Antibody Fv designs against a Catenulispora DUF5678 domain-containing protein

Target: MITEPLPPLLAAVEHELTRQREEFATRYGMDLDLVAVVDEEAGTVVIAGECLKSWGPRTVLEARISRAGLRSETHAPDMLIVVYPASDQDPA

Starting Fv (heavy chain H: and light chain L:, each numbered sequentially; unprefixed residues are the target's): VH: QVQLVQSGAEVRKPGASVKVSCKASGDTFTGYALSWVRQAPGQGLEWMGSILPPLGRKAYAQKFQGRVTITADESTSTAYMELSSLRSEDTAIYYCARMPILEDEEGSWGKGTLVTVSS VL: DIQMTQSPSTLSASIGDRVTITCRASEGVYRWLAWYQQKPGKAPKLLIYKATDLDSGAPSRFSGSGSGTDFTLTISSLQPDDFATYYCQQLFNVPFTFGGGTKLEIK

In silico complex, binder last:
């Protein structure tokens, strides 16, 4: 049972990452080794993994996260994807 | 089917710069990595750099770092490649291409722009 | 940089032949691999993407195989329209390097 303490943002990110692990395995022959971690101080979710250092996989993930309606930025020095809470006024 | 329409042939002297344009017709830039590839006479294909306009992401081959600038204007669906400090070795056909990195899977190439560098 | 080595550099073949061209990456690129066809005086044309997926504009006699470092382009029965130069390209990481090309000539 998922309770109210698990933020809706983390649930949305983990749902999309589950989908992407299946897609990457079938379409690119690649097992994604990604984790999503809540940054409680910033109110964001951080996606991390070694594959983000490669331009191809990172670009596909960024695009698919965006198509899922999630707002995100990639922080190049750290090679992390930071996902922000959605705005109710943003039609996505 | 997306068409990439490139600007016309250019002639330059050594030391000059050239700027080539590439317009995507019938589609938007979203979801595509637009790349510049050159081919010198009788030679193979050489990747110069790419831009992913929705994400603002760029990458250049180290060989061209400092001499090449790739930009895109999403409002006109036009990308540009500028190569500075031209040399005779830069004489080549310059292609723009949508490369099959993202989910869209369909790649297309412009017809090429001949840039001739001669003294 | 990931180096892409194509072989052979030149191949002579007859109409109807089964033709195989190979491409080897210096590092694993999973399935981020494309194949292109180029005829003299023309722009390259995409044939295969994701190592194995046929582009909608490519004839069904073309197929791609491989993952990781070793890749193959196959033409099941060579047609006159297939005499061209073929290039592989990895799209896993920048620089997105091309192979040196394979020129397919009429025997």
């Amino acid at each position: 049972m998922i309770t109210e303490p698990l933020p809706p943002l983390l649930a949305a990110v983990e749902h999309e990452l589950t989908r992407q692990r299946e897609e990457f395995a079938t379409r690119y022959g690649m097992d994604l080794d990604l984790v999503a971690v809540v940054d409680e101080e910033a109110g964001t979710v951080v996606i991390a993994g070694e594959c983000l250092k490669s331009w191809g996989p990172r670009t596909v993930l960024e695009a698919r996260i965006s198509r899922a309606g999630l707002r995100s930025e990639t922080h190049a020095p750290d090679m992390l994807i930071v996902v922000y809470p959605a705005s109710d006024q943003d039609p996505a | 089917q997306v068409q990439l329409v490139q600007s016309g042939a250019e002639v330059r002297k050594p030391g000059a710069s050239v700027k080539v344009s590439c317009k995507a017709s019938g589609d938007t830039f979203t979801g595509y990595a637009l790349s510049w590839v050159r081919q010198a006479p009788g030679q193979g294909l050489e990747w110069m750099g790419s831009i992913l306009p929705p994400l603002g992401r760029k990458a250049y081959a180290q060989k061209f770092q400092g001499r090449v600038t790739i930009t895109a204007d999403e409002s006109t669906s036009t990308a540009y490649m500028e190569l500075s400090s031209l040399r005779s070795e830069d004489t080549a056909i310059y292609y723009c291409a949508r490369m099959p990195i993202l989910e869209d899977e369909e790649g297309s190439w412009g017809k090429g722009t001949l840039v001739t560098v001669s003294s | 940089d990931i180096q892409m080595t194509q072989s052979p550099s030149t191949l002579s073949a007859s109409i109807g032949d089964r033709v195989t061209i190979t491409c080897r990456a210096s590092e694993g690129v999973y399935r981020w691999l494309a194949w292109y066809q180029q005829k003299p005086g023309k722009a390259p044309k995409l044939l295969i993407y994701k190592a194995t997926d046929l582009d909608s504009g490519a004839p069904s006699r073309f197929s791609g195989s491989g993952s990781g470092t070793d890749f193959t382009l196959t033409i099941s029965s060579l047609q006159p329209d297939d005499f061209a130069t073929y290039y592989c390209q990895q799209l896993f990481n920048v620089p997105f390097t091309f192979g040196g090309g394979t020129k397919l000539e009429i025997k």

All structures and binding effects here came from computation rather than measurement.

Design 1. Glutamate went in place of L:Asp53, which had no steady target contact, and leucine in place of L:Phe96, which lay against Trp55. Against the starting Fv, the pair likely won on binding, and it became the baseline. L:Glu53 formed a salt bridge with Arg27, L:Leu96 still met Trp55, and H:Arg57 gained a hydrogen bond to Thr59. Glutamate's longer reach may have helped, though neither mutation was tested alone.

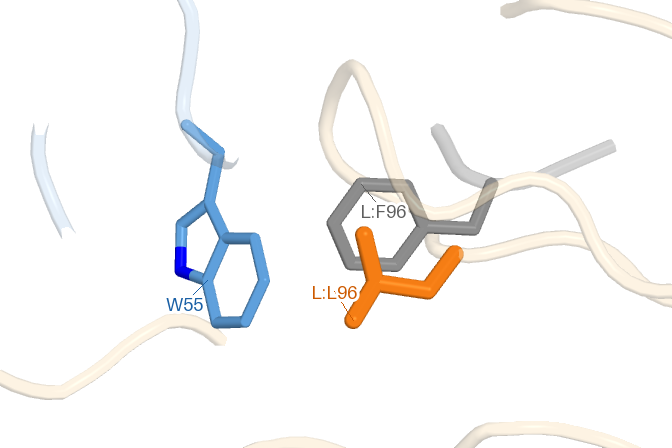
Leucine in place of L:Phe96 beside Trp55, with the old side chain gray, the new one orange and target residues blue. These views use one predicted model apiece and draw its polar contacts as dashes; the text goes by what most predictions agree on, which may be fewer bonds.

Design 2. Phenylalanine went in place of H:Ala59, which grazed Trp55, and tyrosine in place of L:Leu96, which rested on it. The predicted change in binding was a large decrease. The complex could not be modelled reliably, so the new contacts were unknown. Two added rings may have crowded Trp55.

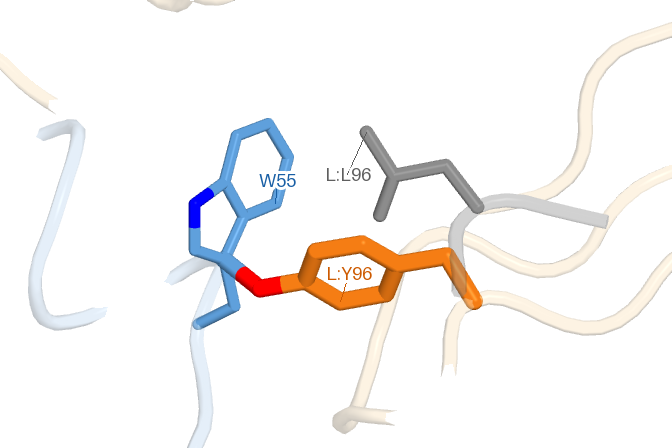
Tyrosine in place of L:Leu96, with Trp55.

Design 3. Phenylalanine went in place of L:Tyr30, which touched Met30, and leucine in place of L:Arg31, which lay against Tyr28 and hydrogen-bonded to the Thr26 and Tyr28 backbones. By the model's reckoning, this variant was a weaker binder than the baseline. Both new residues reached Gly29 and the Met30 and Tyr28 contacts survived, but the Thr26 bond disappeared and L:Glu53 no longer packed against Arg27. Leucine's side chain cannot donate a hydrogen bond, a plausible cost here.

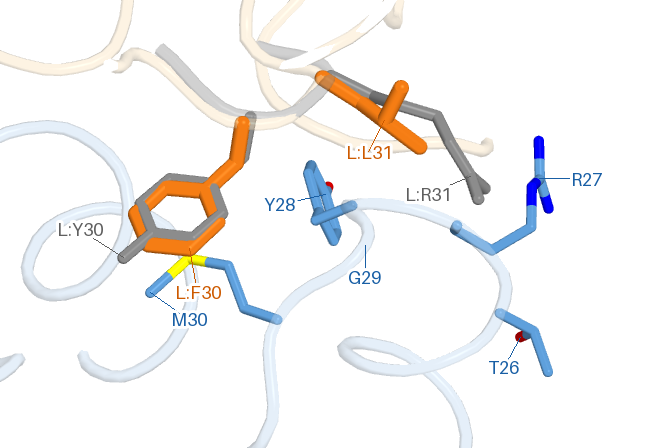
Leucine in place of L:Arg31 and phenylalanine in place of L:Tyr30, with Thr26 through Met30.

Design 4. Threonine went in place of H:Ile101, which touched Trp55, Thr59 and Val60 and made a backbone hydrogen bond to Tyr28. Glutamate went in place of L:Tyr30, beside Met30. Against the baseline, the pair likely lost heavily on binding. H:Thr101 kept only the hydrogen bond, L:Glu30 still touched Met30, and L:Arg31 lost its bonds to Thr26 and Tyr28. Reduced nonpolar contact, a charge beside methionine or the disturbed CDR-L1 loop could each have contributed.

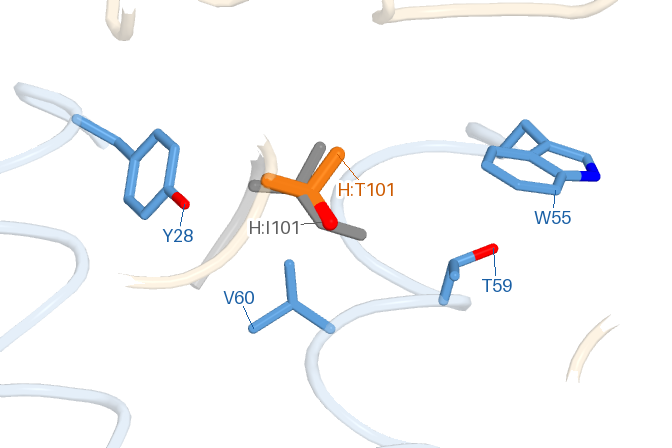
Threonine in place of H:Ile101, with Tyr28, Trp55, Thr59 and Val60.

Design 5. Methionine went in place of H:Glu103, which formed a salt bridge with Arg64 and contacted Arg27 and the like-charged Glu23. Glutamine went in place of L:Arg31, the partner of Thr26 and Tyr28. Computed binding showed a decrease. H:Met103 spread onto Phe24 and Tyr28 but gave up the salt bridge, while L:Gln31 bonded to the Gly29 backbone instead of Thr26. The added nonpolar contact apparently did not make up for the lost polar ones.

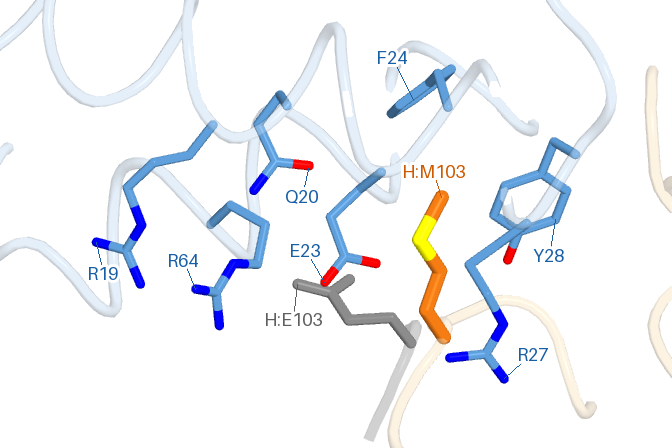
Methionine in place of H:Glu103, with target residues including Glu23, Phe24, Arg27, Tyr28 and Arg64.

Design 6. Threonine went in place of H:Leu55, which lay against Glu62, and phenylalanine in place of L:Trp32, which touched Phe24, Tyr28, Gly56, Pro57 and Val60. The model rated this variant a stronger binder than the baseline, and both mutations were carried forward. H:Thr55 only brushed Glu62 and Ser72, and L:Phe32 retained Tyr28, Gly56 and Pro57. The reduced contacts did not explain the gain. A smaller ring may have fitted more easily, or a polar residue may have suited the neighborhood of Glu62.

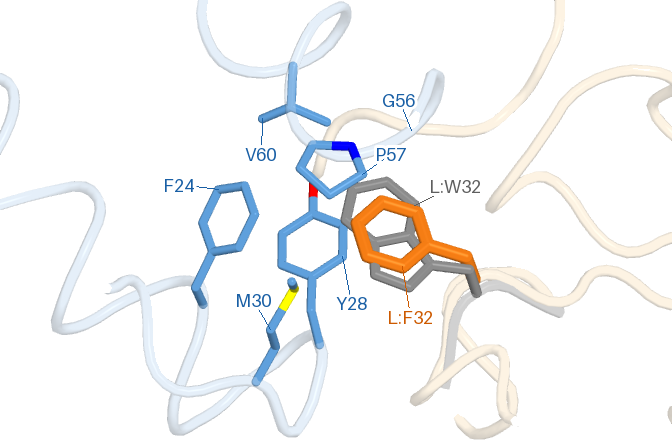
Phenylalanine in place of L:Trp32, with Phe24, Tyr28, Met30, Gly56, Pro57 and Val60.

Design 7. Glutamate went in place of H:Met99, which had no steady target contact, and serine in place of L:Leu91, which skimmed Trp55 and Gly56. Against the baseline, the pair likely tied on binding and was not kept. H:Glu99 found no partner, while L:Ser91 made a backbone hydrogen bond with Gly56. Trp55 left H:Ala33 and H:Ile101 for H:Ser50, H:Arg57 and H:Ala59, and H:Ile101 lost its Tyr28 bond. Gains and losses seemed to balance.

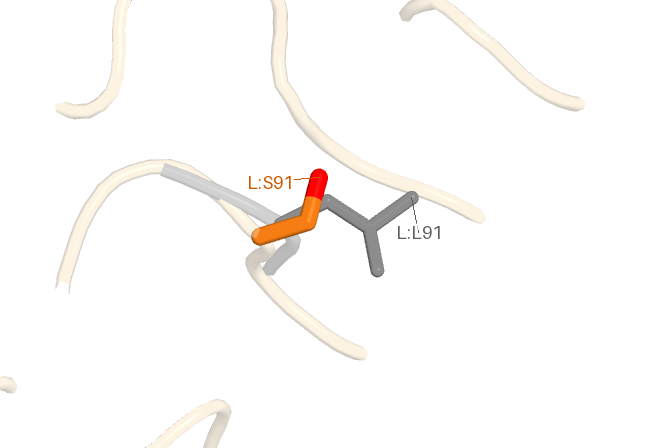
Serine in place of L:Leu91, with no target residue near enough to be drawn.

Design 8. Threonine went in place of H:Ile101, which met Tyr28, Trp55, Thr59 and Val60, and serine in place of L:Leu91, at the edge of Trp55 and Gly56. Predicted binding was about unchanged. H:Thr101 lay against Val60 and Ala63, and L:Ser91 again bonded to Gly56. Isoleucine was thus replaceable in this setting, which suggested that threonine alone might not explain design 4.

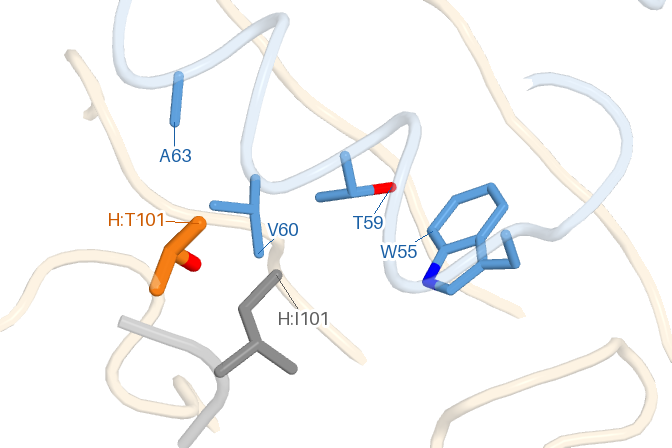
Threonine in place of H:Ile101, with Trp55, Thr59, Val60 and Ala63.

Design 9. Leucine went in place of L:Tyr30, beside Met30, and isoleucine in place of L:Leu91, which grazed Trp55 and Gly56. By the model's reckoning, this variant was a far weaker binder than the baseline. Both new residues kept their predecessors' contacts, and the shifts around Trp55 and Tyr28 matched those in design 7, so contacts did not account for the drop. Isoleucine's branching near the backbone might have strained CDR-L3, but L:Leu30 could not be ruled out.

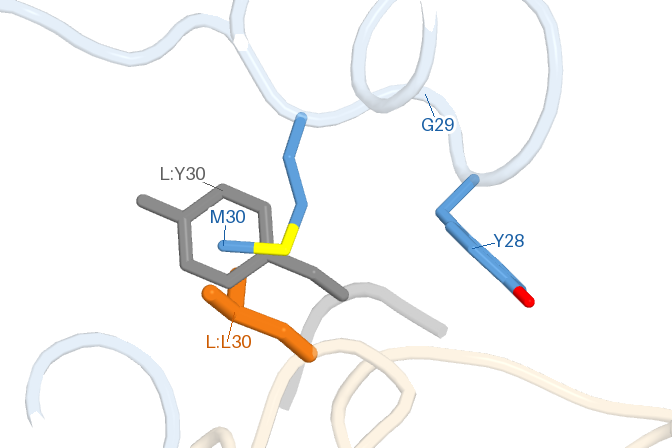
Leucine in place of L:Tyr30, with Tyr28, Gly29 and Met30.

Design 10. Leucine went in place of H:Gly31, whose backbone bonded to Arg67, and aspartate in place of L:Asn93, which touched Ser54 and bonded to the Trp55 backbone. The pair likely tied with the baseline on binding. Similarly shaped L:Asp93 preserved both interactions. H:Leu31 lost Arg67, but H:Tyr32 gained contacts with Thr59 and Ala63, perhaps compensating.

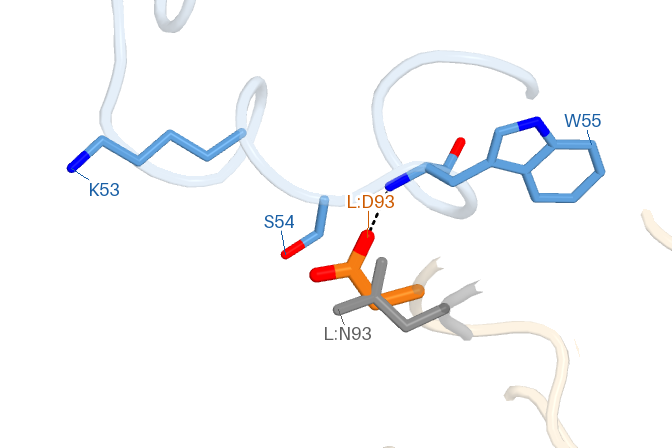
Aspartate in place of L:Asn93, with Lys53, Ser54 and Trp55.

Design 11. Leucine again went in place of H:Gly31, the partner of Arg67, now with threonine in place of L:Val94, which rested on Trp55. The computed change in binding was negligible. L:Thr94, close to valine in shape, stayed on Trp55. The Arg67 bond vanished without the H:Tyr32 gains, suggesting that it mattered little.

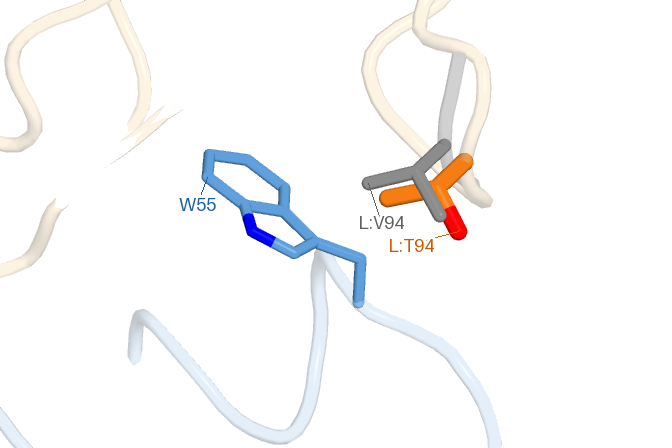
Threonine in place of L:Val94, with Trp55.

Design 12. Phenylalanine went in place of H:Tyr32, which brushed Arg67, and serine in place of L:Asn93, which met Ser54 and the Trp55 backbone. The model judged this variant as good a binder as the baseline. Neither new residue held a steady target contact, so the old interactions were probably peripheral.

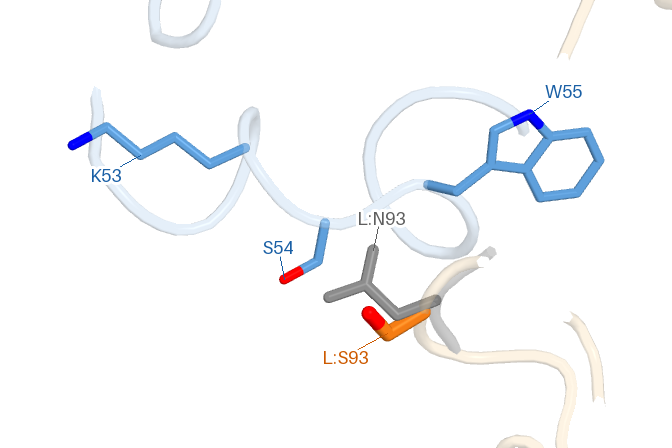
Serine in place of L:Asn93, with Lys53, Ser54 and Trp55.

Design 13. Threonine went in place of H:Pro54, which skimmed Ser66. Leucine went in place of L:Phe92, which touched Met30, Ser54 and Pro57 and bonded backbone to backbone with Trp55 and Gly56. Against the baseline, the pair likely drew level on binding. H:Thr54 made no steady contact, and L:Leu92 lost only Met30. Backbone bonds need no aromatic ring, which may explain the tolerance.

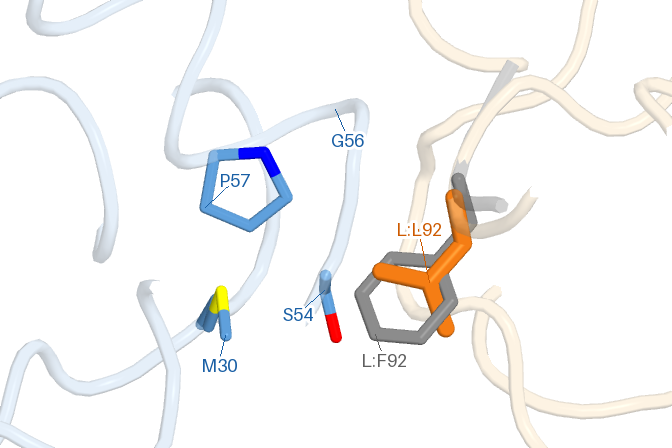
Leucine in place of L:Phe92, with Met30, Ser54, Gly56 and Pro57.

Design 14. Phenylalanine went in place of both H:Leu52, which touched Thr59 and Glu62, and L:Leu96, which touched Trp55. Predicted binding hardly moved. H:Phe52 additionally reached Ala63, and L:Phe96 stayed on Trp55, whose heavy-chain neighbors shifted. Either side chain seemed acceptable at L:96, hinting that L:Glu53 mattered more in design 1.

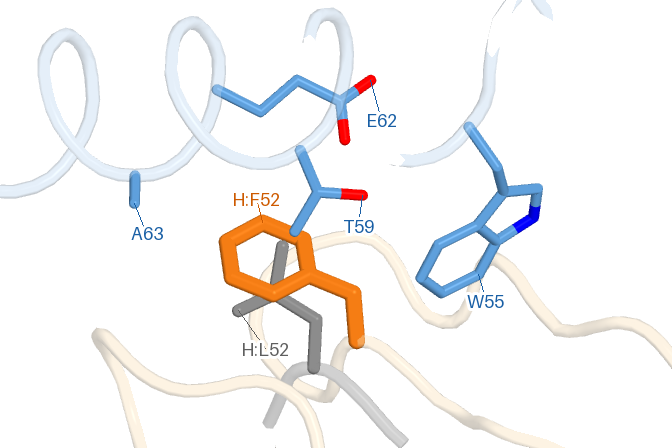
Phenylalanine in place of H:Leu52, with Trp55, Thr59, Glu62 and Ala63.

Design 15. Asparagine went in place of L:Tyr30, beside Met30, and leucine in place of L:Asn93, which met Ser54 and the Trp55 backbone. By the model's reckoning, this variant bound about as well as the baseline. L:Asn30 kept Met30, while L:Leu93 only grazed Lys53, Ser54 and Trp55. Neither a ring at L:30 nor a hydrogen bond at L:93 appeared essential.

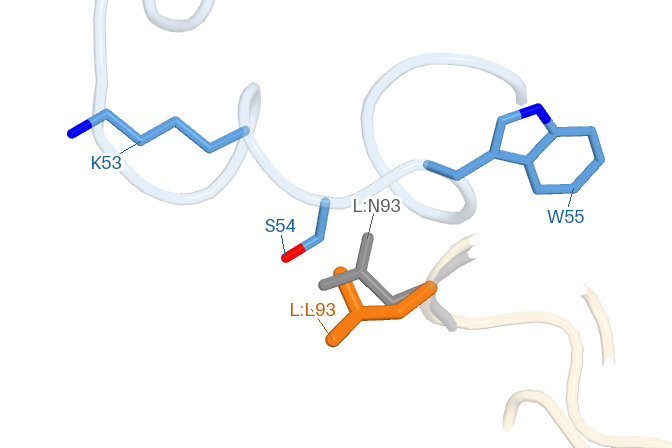
Leucine in place of L:Asn93, with Lys53, Ser54 and Trp55.

The best overall was design 6, carrying H:Thr55, L:Phe32, L:Glu53 and L:Leu96. It had a confidently modelled interface and was predicted to bind better than the starting Fv.

Final Fv: VH: QVQLVQSGAEVRKPGASVKVSCKASGDTFTGYALSWVRQAPGQGLEWMGSILPPTGRKAYAQKFQGRVTITADESTSTAYMELSSLRSEDTAIYYCARMPILEDEEGSWGKGTLVTVSS VL: DIQMTQSPSTLSASIGDRVTITCRASEGVYRFLAWYQQKPGKAPKLLIYKATELDSGAPSRFSGSGSGTDFTLTISSLQPDDFATYYCQQLFNVPLTFGGGTKLEIK

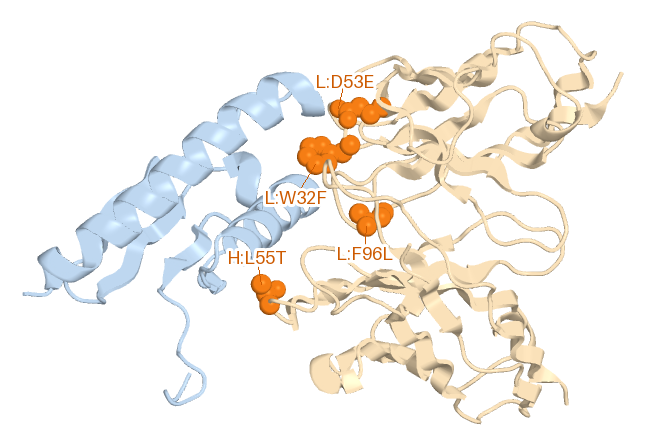
The whole final complex, with the target pale blue, the binder pale orange and side chains that differ from the start as orange spheres.

The predictions favored acidic side chains facing the target's arginines: L:Glu53 at Arg27, H:Glu103 at Arg27 and Arg64, and H:Asp104 at Arg64 and Arg67. They also favored keeping L:Arg31 against Tyr28 and the Thr26 backbone, since both designs replacing it fell behind. The nonpolar contacts came from L:Phe32 at Tyr28, Gly56 and Pro57, H:Ile101 and H:Leu102 around Val60, and L:Val94 and L:Leu96 at Trp55. L:92 supplied backbone bonds with either phenylalanine or leucine, and L:93 tolerated varied chemistry.

The combinations to avoid, by prediction, were aromatic rings at both H:59 and L:96, glutamate at L:30 with threonine at H:101, leucine at L:30 with isoleucine at L:91, and methionine at H:103 with glutamine at L:31. Because all mutations came in pairs, these single-position preferences remained inferences.